The target was a DUF211 domain-containing protein from a Candidatus Bathyarchaeota archaeon: MGDGAKFAIRKLVLDVLKPREPPIHELAAKLAACEGVSDVNILLAEIDQSTESVKVSINGDNVNIESVKNCIEELGASIHSIDEVTVARKKR

The starting design was an antibody Fv: VH: EVQLVQSGAEVKKPGASVKVSCKASGYTFLVYFLHWVRQAPGQGLEWIGYIIPLFGSTTYRRKFQGRVTMTADTSTSTVYMELSSLRSEDTAVYYCARGGGGVSYFDYWGQGTLVTVSS VL: DVQVTQSPSSLSASVGDRVTITCRSSQSLPPRRGKYYFSWYLHKPGKAPQLLIYEASNRASGVPDRFSGSGSGTDFTLTISSLQPEDFATYYCQQSLYPPLTFGQGTKVEIK

The two are predicted to dock like this:
Amino acid sequence: MGDGAKFAIRKLVLDVLKPREPPIHELAAKLAACEGVSDVNILLAEIDQSTESVKVSINGDNVNIESVKNCIEELGASIHSIDEVTVARKKR
Amino acid sequence: EVQLVQSGAEVKKPGASVKVSCKASGYTFLVYFLHWVRQAPGQGLEWIGYIIPLFGSTTYRRKFQGRVTMTADTSTSTVYMELSSLRSEDTAVYYCARGGGGVSYFDYWGQGTLVTVSS
Amino acid sequence: DVQVTQSPSSLSASVGDRVTITCRSSQSLPPRRGKYYFSWYLHKPGKAPQLLIYEASNRASGVPDRFSGSGSGTDFTLTISSLQPEDFATYYCQQSLYPPLTFGQGTKVEIK
């Protein structure tokens, strides 16, 4: 009856352009500390003179969008696309 | 069907501000980037910037930094672009456009909003 | 900023003609994760622009197969294999790899 109305974000896959610093393991650690995040995978795709292109996979039970946004913006990174979003109905 | 419907034409004086709306329907509003592009009379297309509704994150072309503000209202699936300190050279048709693949290309466009800046 | 220069600025052609428009960027536009960040648009007065080609060579949904795109590096090309009456318009290319996103200056295709 009302149980299908609310959803939690379980996964985000982002195409991110970041400065060379910080390195990807520090970006991963920062994102993993964001509210609702349980693990982060970062695939380094390409490096140019001043930036790196990375695929960022964020998993959690209820990923907090504001927390993830703040983490990304704090590091000077930009999101080029949202490639995947997985949602799940919240459990009681 | 994807639709982007913009607010109507505006006539403004130099120094004023204008706020153009772009109401989206037919797709998942939160996860698609929404870009703004303008065309002054007799000129080509000029990219202004974009907003990511899911994050509320914005990126603006440097020449507009400090004069442009983009916001998203997720409850109405509407993006707003406000341009302040208007000048005559800001006279243009302003388009919103959905970013296919984020920043990659603009697959759906609004009908355009004419903003005329004159004394 | 990446400058994108279209050639020609205008052309006159007849229905049935093959039309080629080229764009040259001021710096190389390599693919990232297998994707070219280069697109082509058609624009008629009083109408919104229409996407024709994305990722350098992919036709957008509903675009006739007479339109094709190609290129890499600094040189990109739009070809219309047999011009139709509805194809008389201004065409724009766009690079989206390096912000700010930039358009070519446009190529006006006119009826001869």
């Amino acid at each position: 009856m009302g149980d299908g109305a609310k959803f939690a974000i379980r996964k985000l896959v982002l195409d991110v352009l970041k400065p060379r610093e910080p390195p990807i393991h520090e970006l991963a650690a920062k994102l993993a500390a964001c509210e609702g995040v349980s693990d982060v995978n970062i695939l380094l795709a390409e490096i140019d003179q001043s930036t790196e292109s990375v695929k960022v996979s964020i998993n959690g039970d209820n990923v907090n969008i504001e927390s993830v946004k703040n983490c990304i913006e704090e590091l000077g990174a930009s999101i080029h696309s949202i490639d995947e979003v997985t949602v799940a109905r919240k459990k009681r | 069907e994807v639709q982007l419907v913009q607010s109507g034409a505006e006539v403004k004086k130099p120094g004023a501000s204008v706020k153009v709306s772009c109401k989206a329907s037919g797709y998942t509003f939160l996860v698609y980037f929404l870009h703004w592009v303008r065309q002054a009379p007799g000129q080509g297309l000029e990219w202004i910037g974009y907003i990511i509704p899911l994050f509320g994150s914005t990126t603006y072309r440097r020449k507009f930094q400090g004069r442009v503000t983009m916001t998203a209202d997720t409850s109405t699936s509407t993006v707003y672009m406000e341009l302040s300190s208007l000048r005559s050279e800001d006279t243009a048709v302003y388009y919103c456009a959905r970013g296919g693949g984020g920043v990659s290309y603009f697959d759906y466009w609004g009908q355009g909003t004419l903003v005329t800046v004159s004394s | 900023d990446v400058q994108v220069t279209q050639s020609p600025s205008s052309l006159s052609a007849s229905v049935g003609d093959r039309v080629t428009i080229t764009c040259r960027s001021s710096q190389s536009l390599p693919p990232r994760r297998g994707k070219y960040y280069f697109s082509w648009y058609l624009h008629k007065p009083g109408k919104a622009p229409q996407l024709l080609i994305y990722e350098a060579s992919n036709r957008a949904s509903g675009v006739p197969d007479r339109f094709s795109g190609s290129g890499s590096g600094t040189d990109f090309t739009l070809t219309i294999s047999s011009l139709q009456p509805e194809d008389f318009a201004t065409y724009y290319c766009q690079q989206s790899l390096y912000p700010p996103l930039t358009f070519g200056q446009g190529t006006k295709v006119e009826i001869k």

The site spanned several target strands and a helix, with a hydrophobic patch around Ile65, Ile79 and Ile82 and the acidic residues Asp15 and Asp83 on the strands. The antibody's heavy chain (HC) covered the patch, while its light chain (LC) reached Asp15, Asp48 and Ser53. Residues without a chain label belong to the target, and numbering is sequential along each chain. All structures and effects described here were computed rather than measured, and real binding may differ.

In step 1, glutamate in place of LC Pro99 was predicted to strengthen binding, and the mutation was kept. Neither residue made steady contact with the target from this CDR-L3 position. HC Phe33 gained packing against Ile82, but the contacts offered no direct explanation.

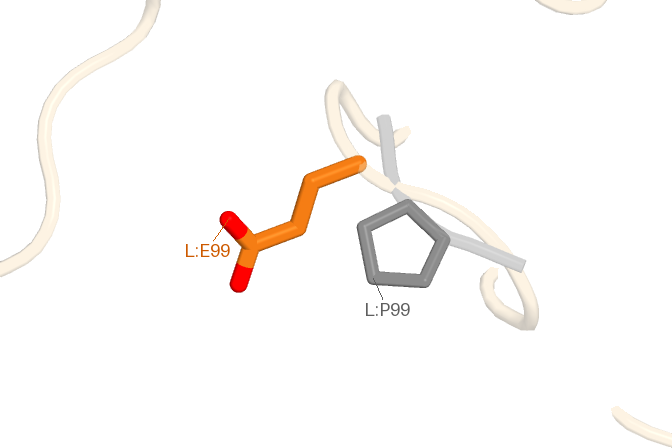
Glutamate in place of LC Pro99, with the old side chain gray and the new one orange; target residues, blue in close-ups, are too distant to appear. Each close-up shows one of several predicted models, with close polar atoms joined by dashes; a bond that most other predictions lack is treated as absent in the text.

Step 2 put isoleucine in place of HC Val103, giving a probably stronger binder than the best design so far, and was carried forward. Both residues lay against His80 and formed a backbone-to-backbone hydrogen bond with it. The larger side chain may have covered the histidine better while preserving this pairing between CDR-H3 and the strand.

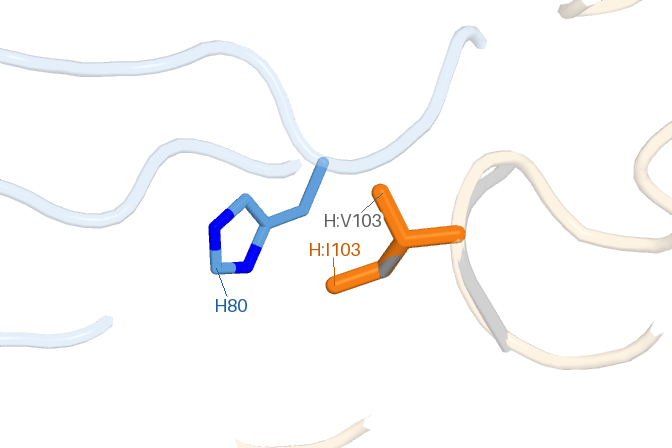
Isoleucine in place of HC Val103, with target His80.

With glutamine in place of HC Phe55 in step 3, binding probably deteriorated. The CDR-H2 phenylalanine had nestled among Leu14, Ile65, Val68, Lys69, Ile79 and Ile82. In a shifted pose, glutamine touched Ile9 and Ile65 and hydrogen-bonded to the backbone of Val63 and Ile65, apparently a poor exchange for a buried ring.

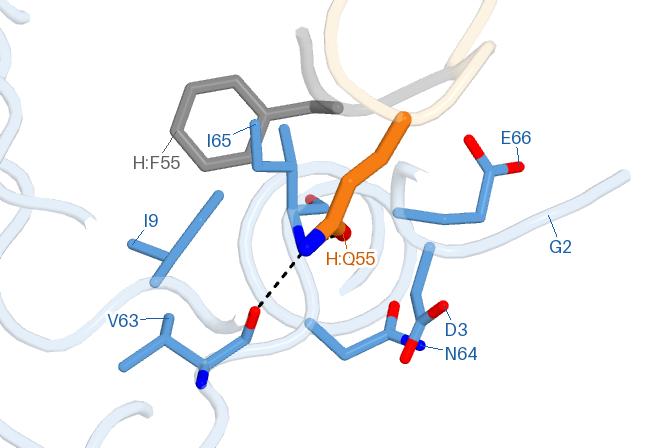
Glutamine in place of HC Phe55, with target Ile9, Val63 and Ile65 and the old binder overlaid on the new pose.

In step 4, a variant with phenylalanine in place of HC Leu54 was predicted to bind worse than the best design so far. The ring retained leucine's contacts with Ile65 and Ile82 and added Ile9, Leu12 and Val85, but HC Ser57 lost its hydrogen bond to Glu73. The extra bulk may have unsettled CDR-H2.

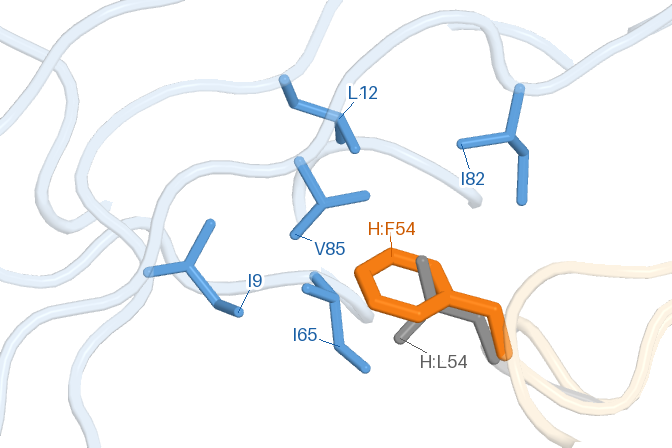
Phenylalanine in place of HC Leu54, with target Ile9, Leu12, Ile65, Ile82 and Val85.

Step 5 combined lysine in place of HC Gly101 with tyrosine in place of LC Arg33. The modelled complex appeared more stable, and both mutations were kept. Where glycine had only grazed His80 and Ser81, lysine reached from CDR-H3 to form salt bridges with Asp15 and Asp83 and a hydrogen bond with Ser81.

In CDR-L1, arginine had paired with the same aspartates but sat near the like charge of Lys55. Tyrosine rested against Asp15, Ala45, Ser53 and Val54 and hydrogen-bonded to the backbone of Val16 and Val54. The pair plausibly relieved repulsion while still satisfying the aspartates, although neither mutation could be credited alone.

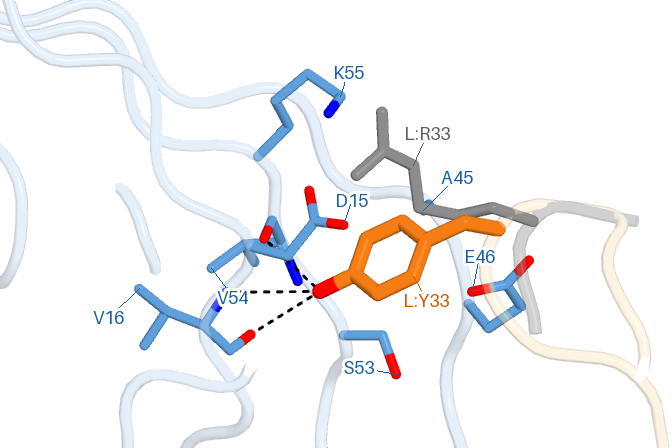
Tyrosine in place of LC Arg33, with target Asp15, Val16, Ala45, Ser53, Val54 and Lys55.

In step 6, phenylalanine in place of HC Lys101 weakened predicted binding. The ring lay against Ser81 and Asp83 but could form neither the salt bridges nor the hydrogen bond, suggesting that this acidic spot needed charge more than bulk.

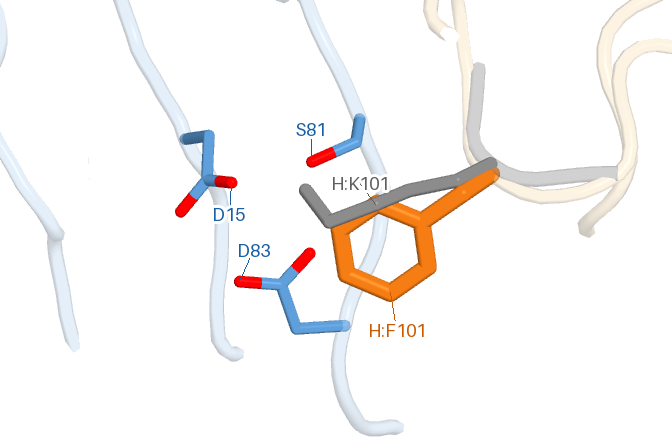
Phenylalanine in place of HC Lys101, with target Asp15, Ser81 and Asp83.

Step 7 put serine in place of HC Lys101 and proline in place of HC Ile103, yielding a probably much weaker binder than the best design so far. Serine made a backbone hydrogen bond with Ile82, but the salt bridges were gone. Proline, which lacks an amide hydrogen, still touched His80 but lost the backbone bond to it. Either loss could have contributed.

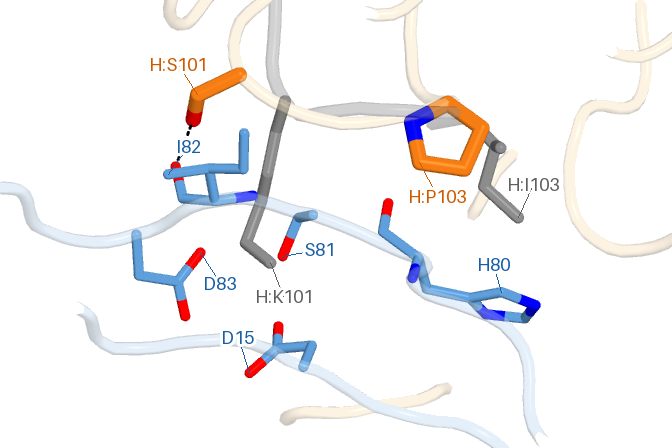
Serine in place of HC Lys101 and proline in place of HC Ile103, with target Asp15, His80, Ile82 and Asp83.

With tyrosine in place of HC Phe55 and isoleucine in place of HC Ser57 in step 8, binding probably deteriorated sharply. The pose shifted, leaving tyrosine against only Ile9 and Ile65, while isoleucine met Ile65 and Lys69 without serine's bond to Glu73. The hydrophobic pocket may not have tolerated a hydroxyl, though the mutations were not separated.

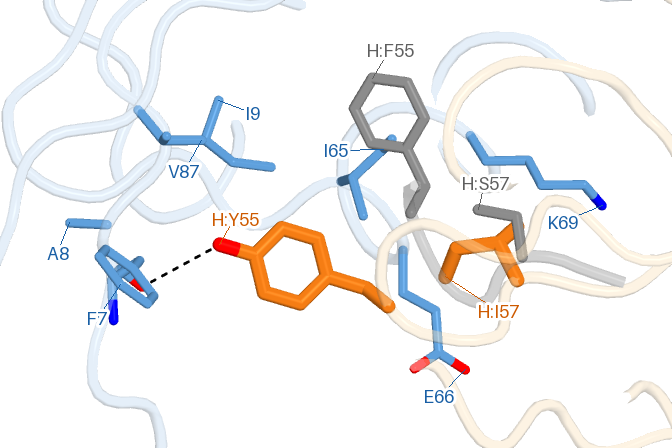
Tyrosine in place of HC Phe55 and isoleucine in place of HC Ser57, with target Ile9, Ile65 and Lys69 and the old binder overlaid on the new pose.

In step 9, a variant with asparagine in place of HC Phe55 was expected to bind far worse. It could not be placed reliably on the target, so its contacts were unknown. As with glutamine, a polar amide presumably could not replace the ring between helix and strands.

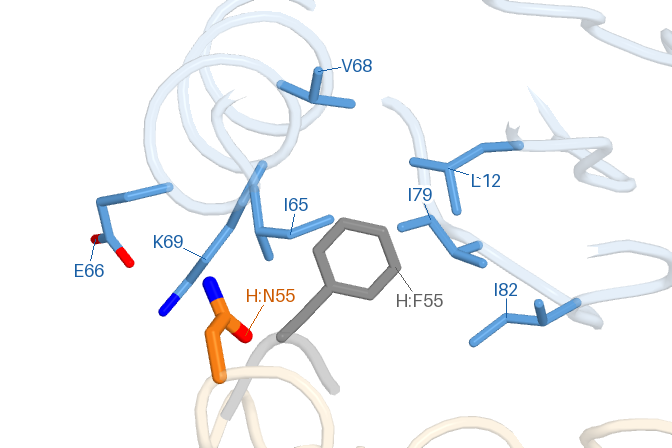
Asparagine in place of HC Phe55, overlaid on the earlier pose, with target Ile65, Lys69, Ile79 and Ile82.

Carrying leucine in place of HC Ile52 and histidine in place of LC Tyr33, the complex modelled in step 10 appeared much less stable. Leucine retained the contact with Ile79 and added Ile82. Histidine lost tyrosine's packing against Ala45 and Val54 and its bonds to the Val16 and Val54 backbone, while LC Arg32 let go of Ser53. Histidine's shorter reach was a plausible cause, but leucine could not be excluded.

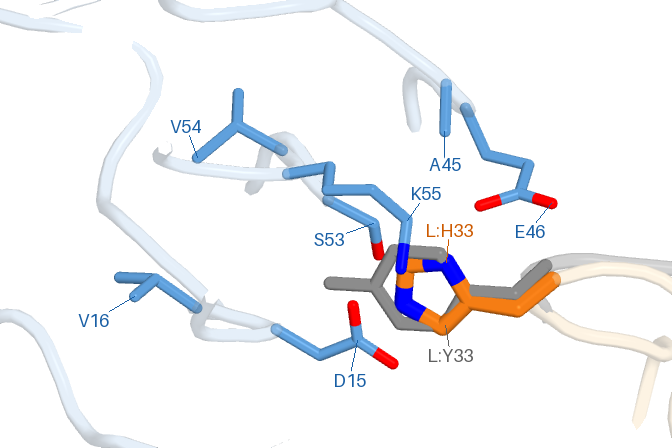
Histidine in place of LC Tyr33, with target Asp15, Val16, Ala45, Ser53 and Val54.

In step 11, threonine in place of HC Gly102 greatly weakened predicted binding. Glycine had only brushed His80 and Ser81. Threonine pressed against Ser81, and neighbouring HC Lys101 lost its links to Asp15 and Ser81, suggesting that glycine's small size or flexibility had helped position the lysine.

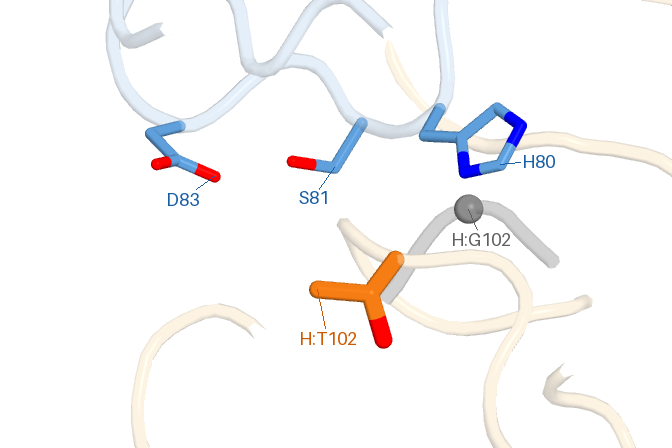
Threonine in place of HC Gly102, with target His80, Ser81 and Asp83.

Step 12 paired phenylalanine in place of HC Leu54 with lysine in place of HC Ile103, and the variant was probably a far weaker binder. Phenylalanine again reached Ile9 and Leu12, and lysine preserved the His80 contacts while adding a hydrogen bond to Ser78. HC Phe33 lost touch with Ile82, but the contacts did not readily explain so large a decline.

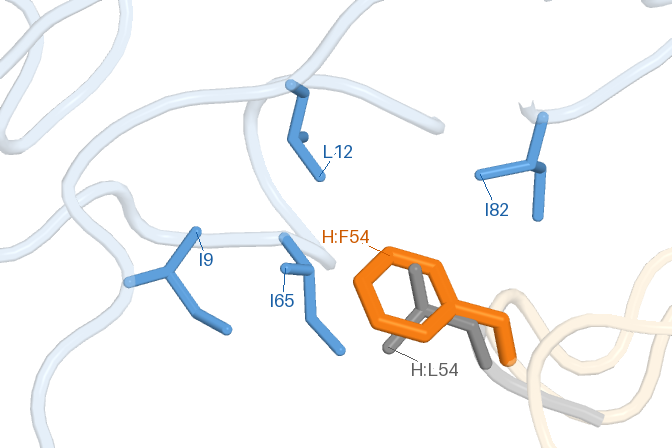
Phenylalanine in place of HC Leu54, with target Ile9, Leu12, Ile65 and Ile82.

With tryptophan in place of HC Ser57 in step 13, predicted binding deteriorated markedly. The hydrogen bond to Glu73 gave way to packing against Ile65, Lys69 and Ile79. HC Phe33 and HC Ile52 lost Ile79, and HC Leu54 lost Ile65, so the large indole seemed to displace its neighbours from the patch.

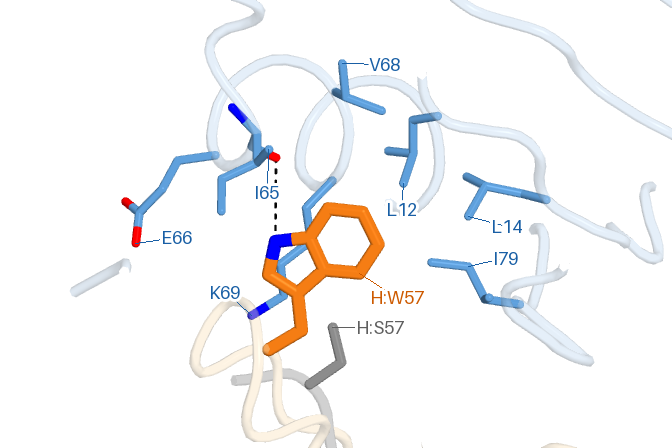
Tryptophan in place of HC Ser57, with target Ile65, Lys69 and Ile79.

In step 14, a variant with phenylalanine in place of HC Leu54 and arginine in place of LC Tyr33 was predicted to bind far worse than the best design so far. Phenylalanine spread across the patch as before. Arginine traded tyrosine's bonds to Val16 and Val54 for salt bridges with Asp15 and Asp83, again near Lys55, and HC Lys101 lost Asp15. Competition between the binder's positive side chains may have added to the cost of the ring.

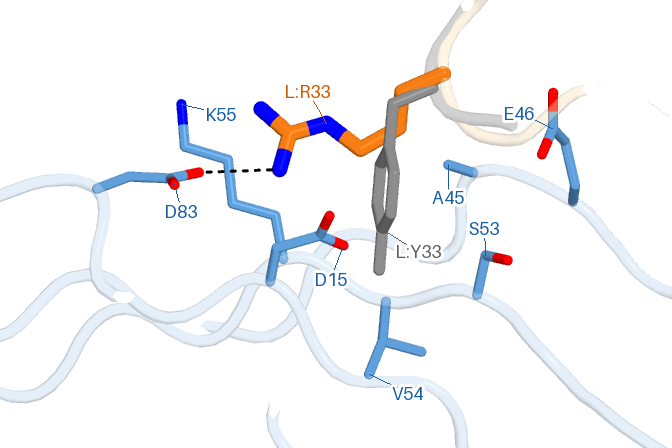
Arginine in place of LC Tyr33, with target Asp15, Lys55 and Asp83.

Carrying tryptophan in place of HC Ile52, the complex computed in step 15 appeared far less stable. Isoleucine had rested on Ile79, whereas the variant gave no dependable pose. The indole may have been too large, but there were no contacts to confirm this.

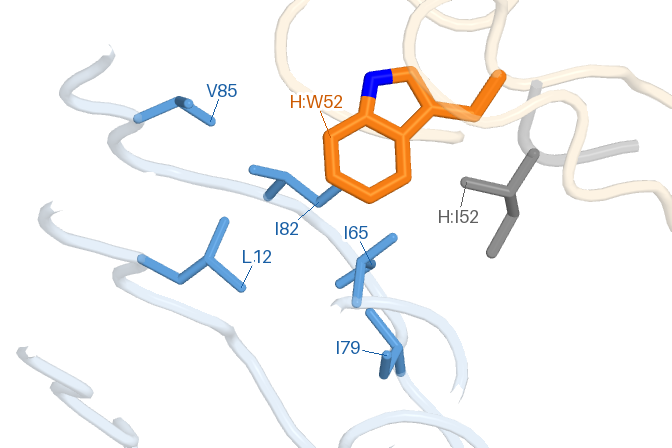
Tryptophan in place of HC Ile52, with target Ile65, Ile79 and Ile82.

In step 16, methionine in place of HC Phe33 was predicted to weaken binding severely. The CDR-H1 ring had lain along the strand from Ile79 to Ile82, whereas methionine reached only Ile79 and His80. A flat, rigid side chain probably covered this stretch better than a flexible one.

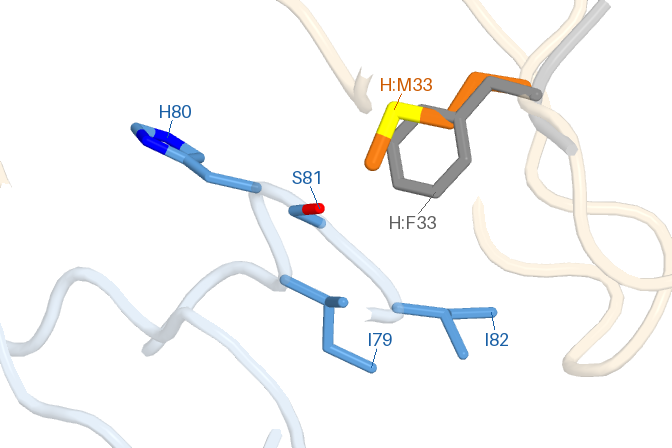
Methionine in place of HC Phe33, with target Ile79, His80, Ser81 and Ile82.

Step 17 put arginine in place of HC Ser57, probably making a weaker binder than the best design so far. Despite its complementary charge, arginine formed no salt bridge with Glu73 and only skimmed that residue and Ser78. Serine's short hydroxyl side chain seemed better placed to bond there.

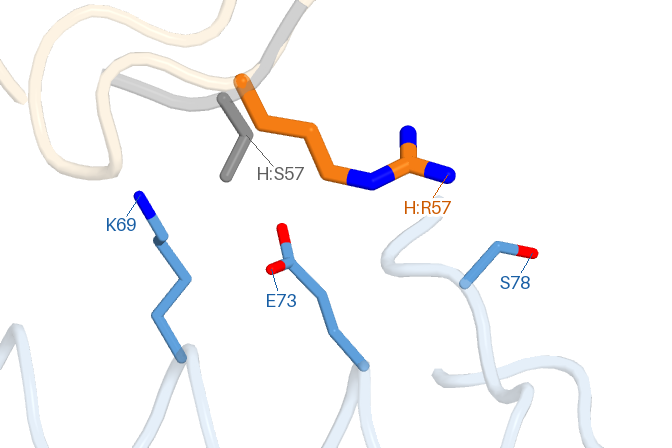
Arginine in place of HC Ser57, with target Lys69, Glu73 and Ser78.

The best design overall was the one reached in step 5: VH: EVQLVQSGAEVKKPGASVKVSCKASGYTFLVYFLHWVRQAPGQGLEWIGYIIPLFGSTTYRRKFQGRVTMTADTSTSTVYMELSSLRSEDTAVYYCARGGKGISYFDYWGQGTLVTVSS VL: DVQVTQSPSSLSASVGDRVTITCRSSQSLPPRYGKYYFSWYLHKPGKAPQLLIYEASNRASGVPDRFSGSGSGTDFTLTISSLQPEDFATYYCQQSLYEPLTFGQGTKVEIK

It carried LC Tyr33, LC Glu99, HC Lys101 and HC Ile103. Its interface was modelled with confidence, and it was predicted to bind far better than the starting design.

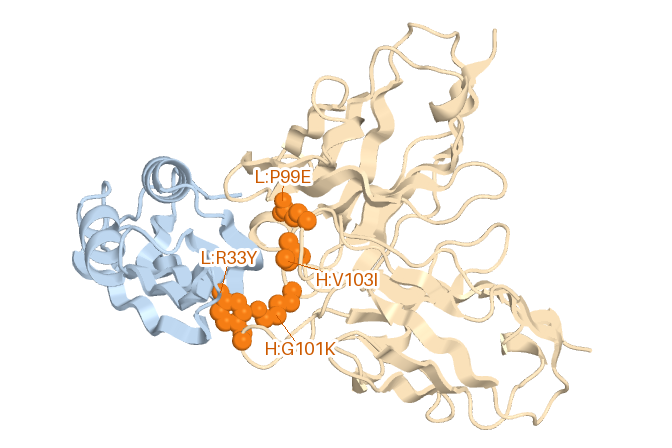
The final complex, with the target pale blue, the binder pale orange and the mutated side chains as orange spheres.

Taken together, the predictions favored closely fitted nonpolar side chains on the hydrophobic patch: HC Phe55 between helix and strands, HC Phe33 along Ile79 to Ile82, and medium-sized aliphatic residues at HC 52 and HC 54. Beside them, they favored a small hydrogen-bond donor at HC 57 for Glu73. In CDR-H3, the preferred arrangement was lysine at HC 101 facing Asp15 and Asp83, glycine at HC 102, and isoleucine at HC 103 with its backbone bonded to His80. Alongside that lysine, LC 33 was best served by tyrosine, uncharged and long enough to reach the target backbone. Glutamate at LC 99 helped for no evident reason, while HC Val31 and LC Arg32 made contacts but were never varied.

The predictions argued against polar residues at HC 55, a flexible replacement for the ring at HC 33, loss of the charge at HC 101, and added bulk at HC 52, 54, 57 or 102. Larger side chains often gained contacts of their own while their neighbours lost theirs, and predicted binding fell.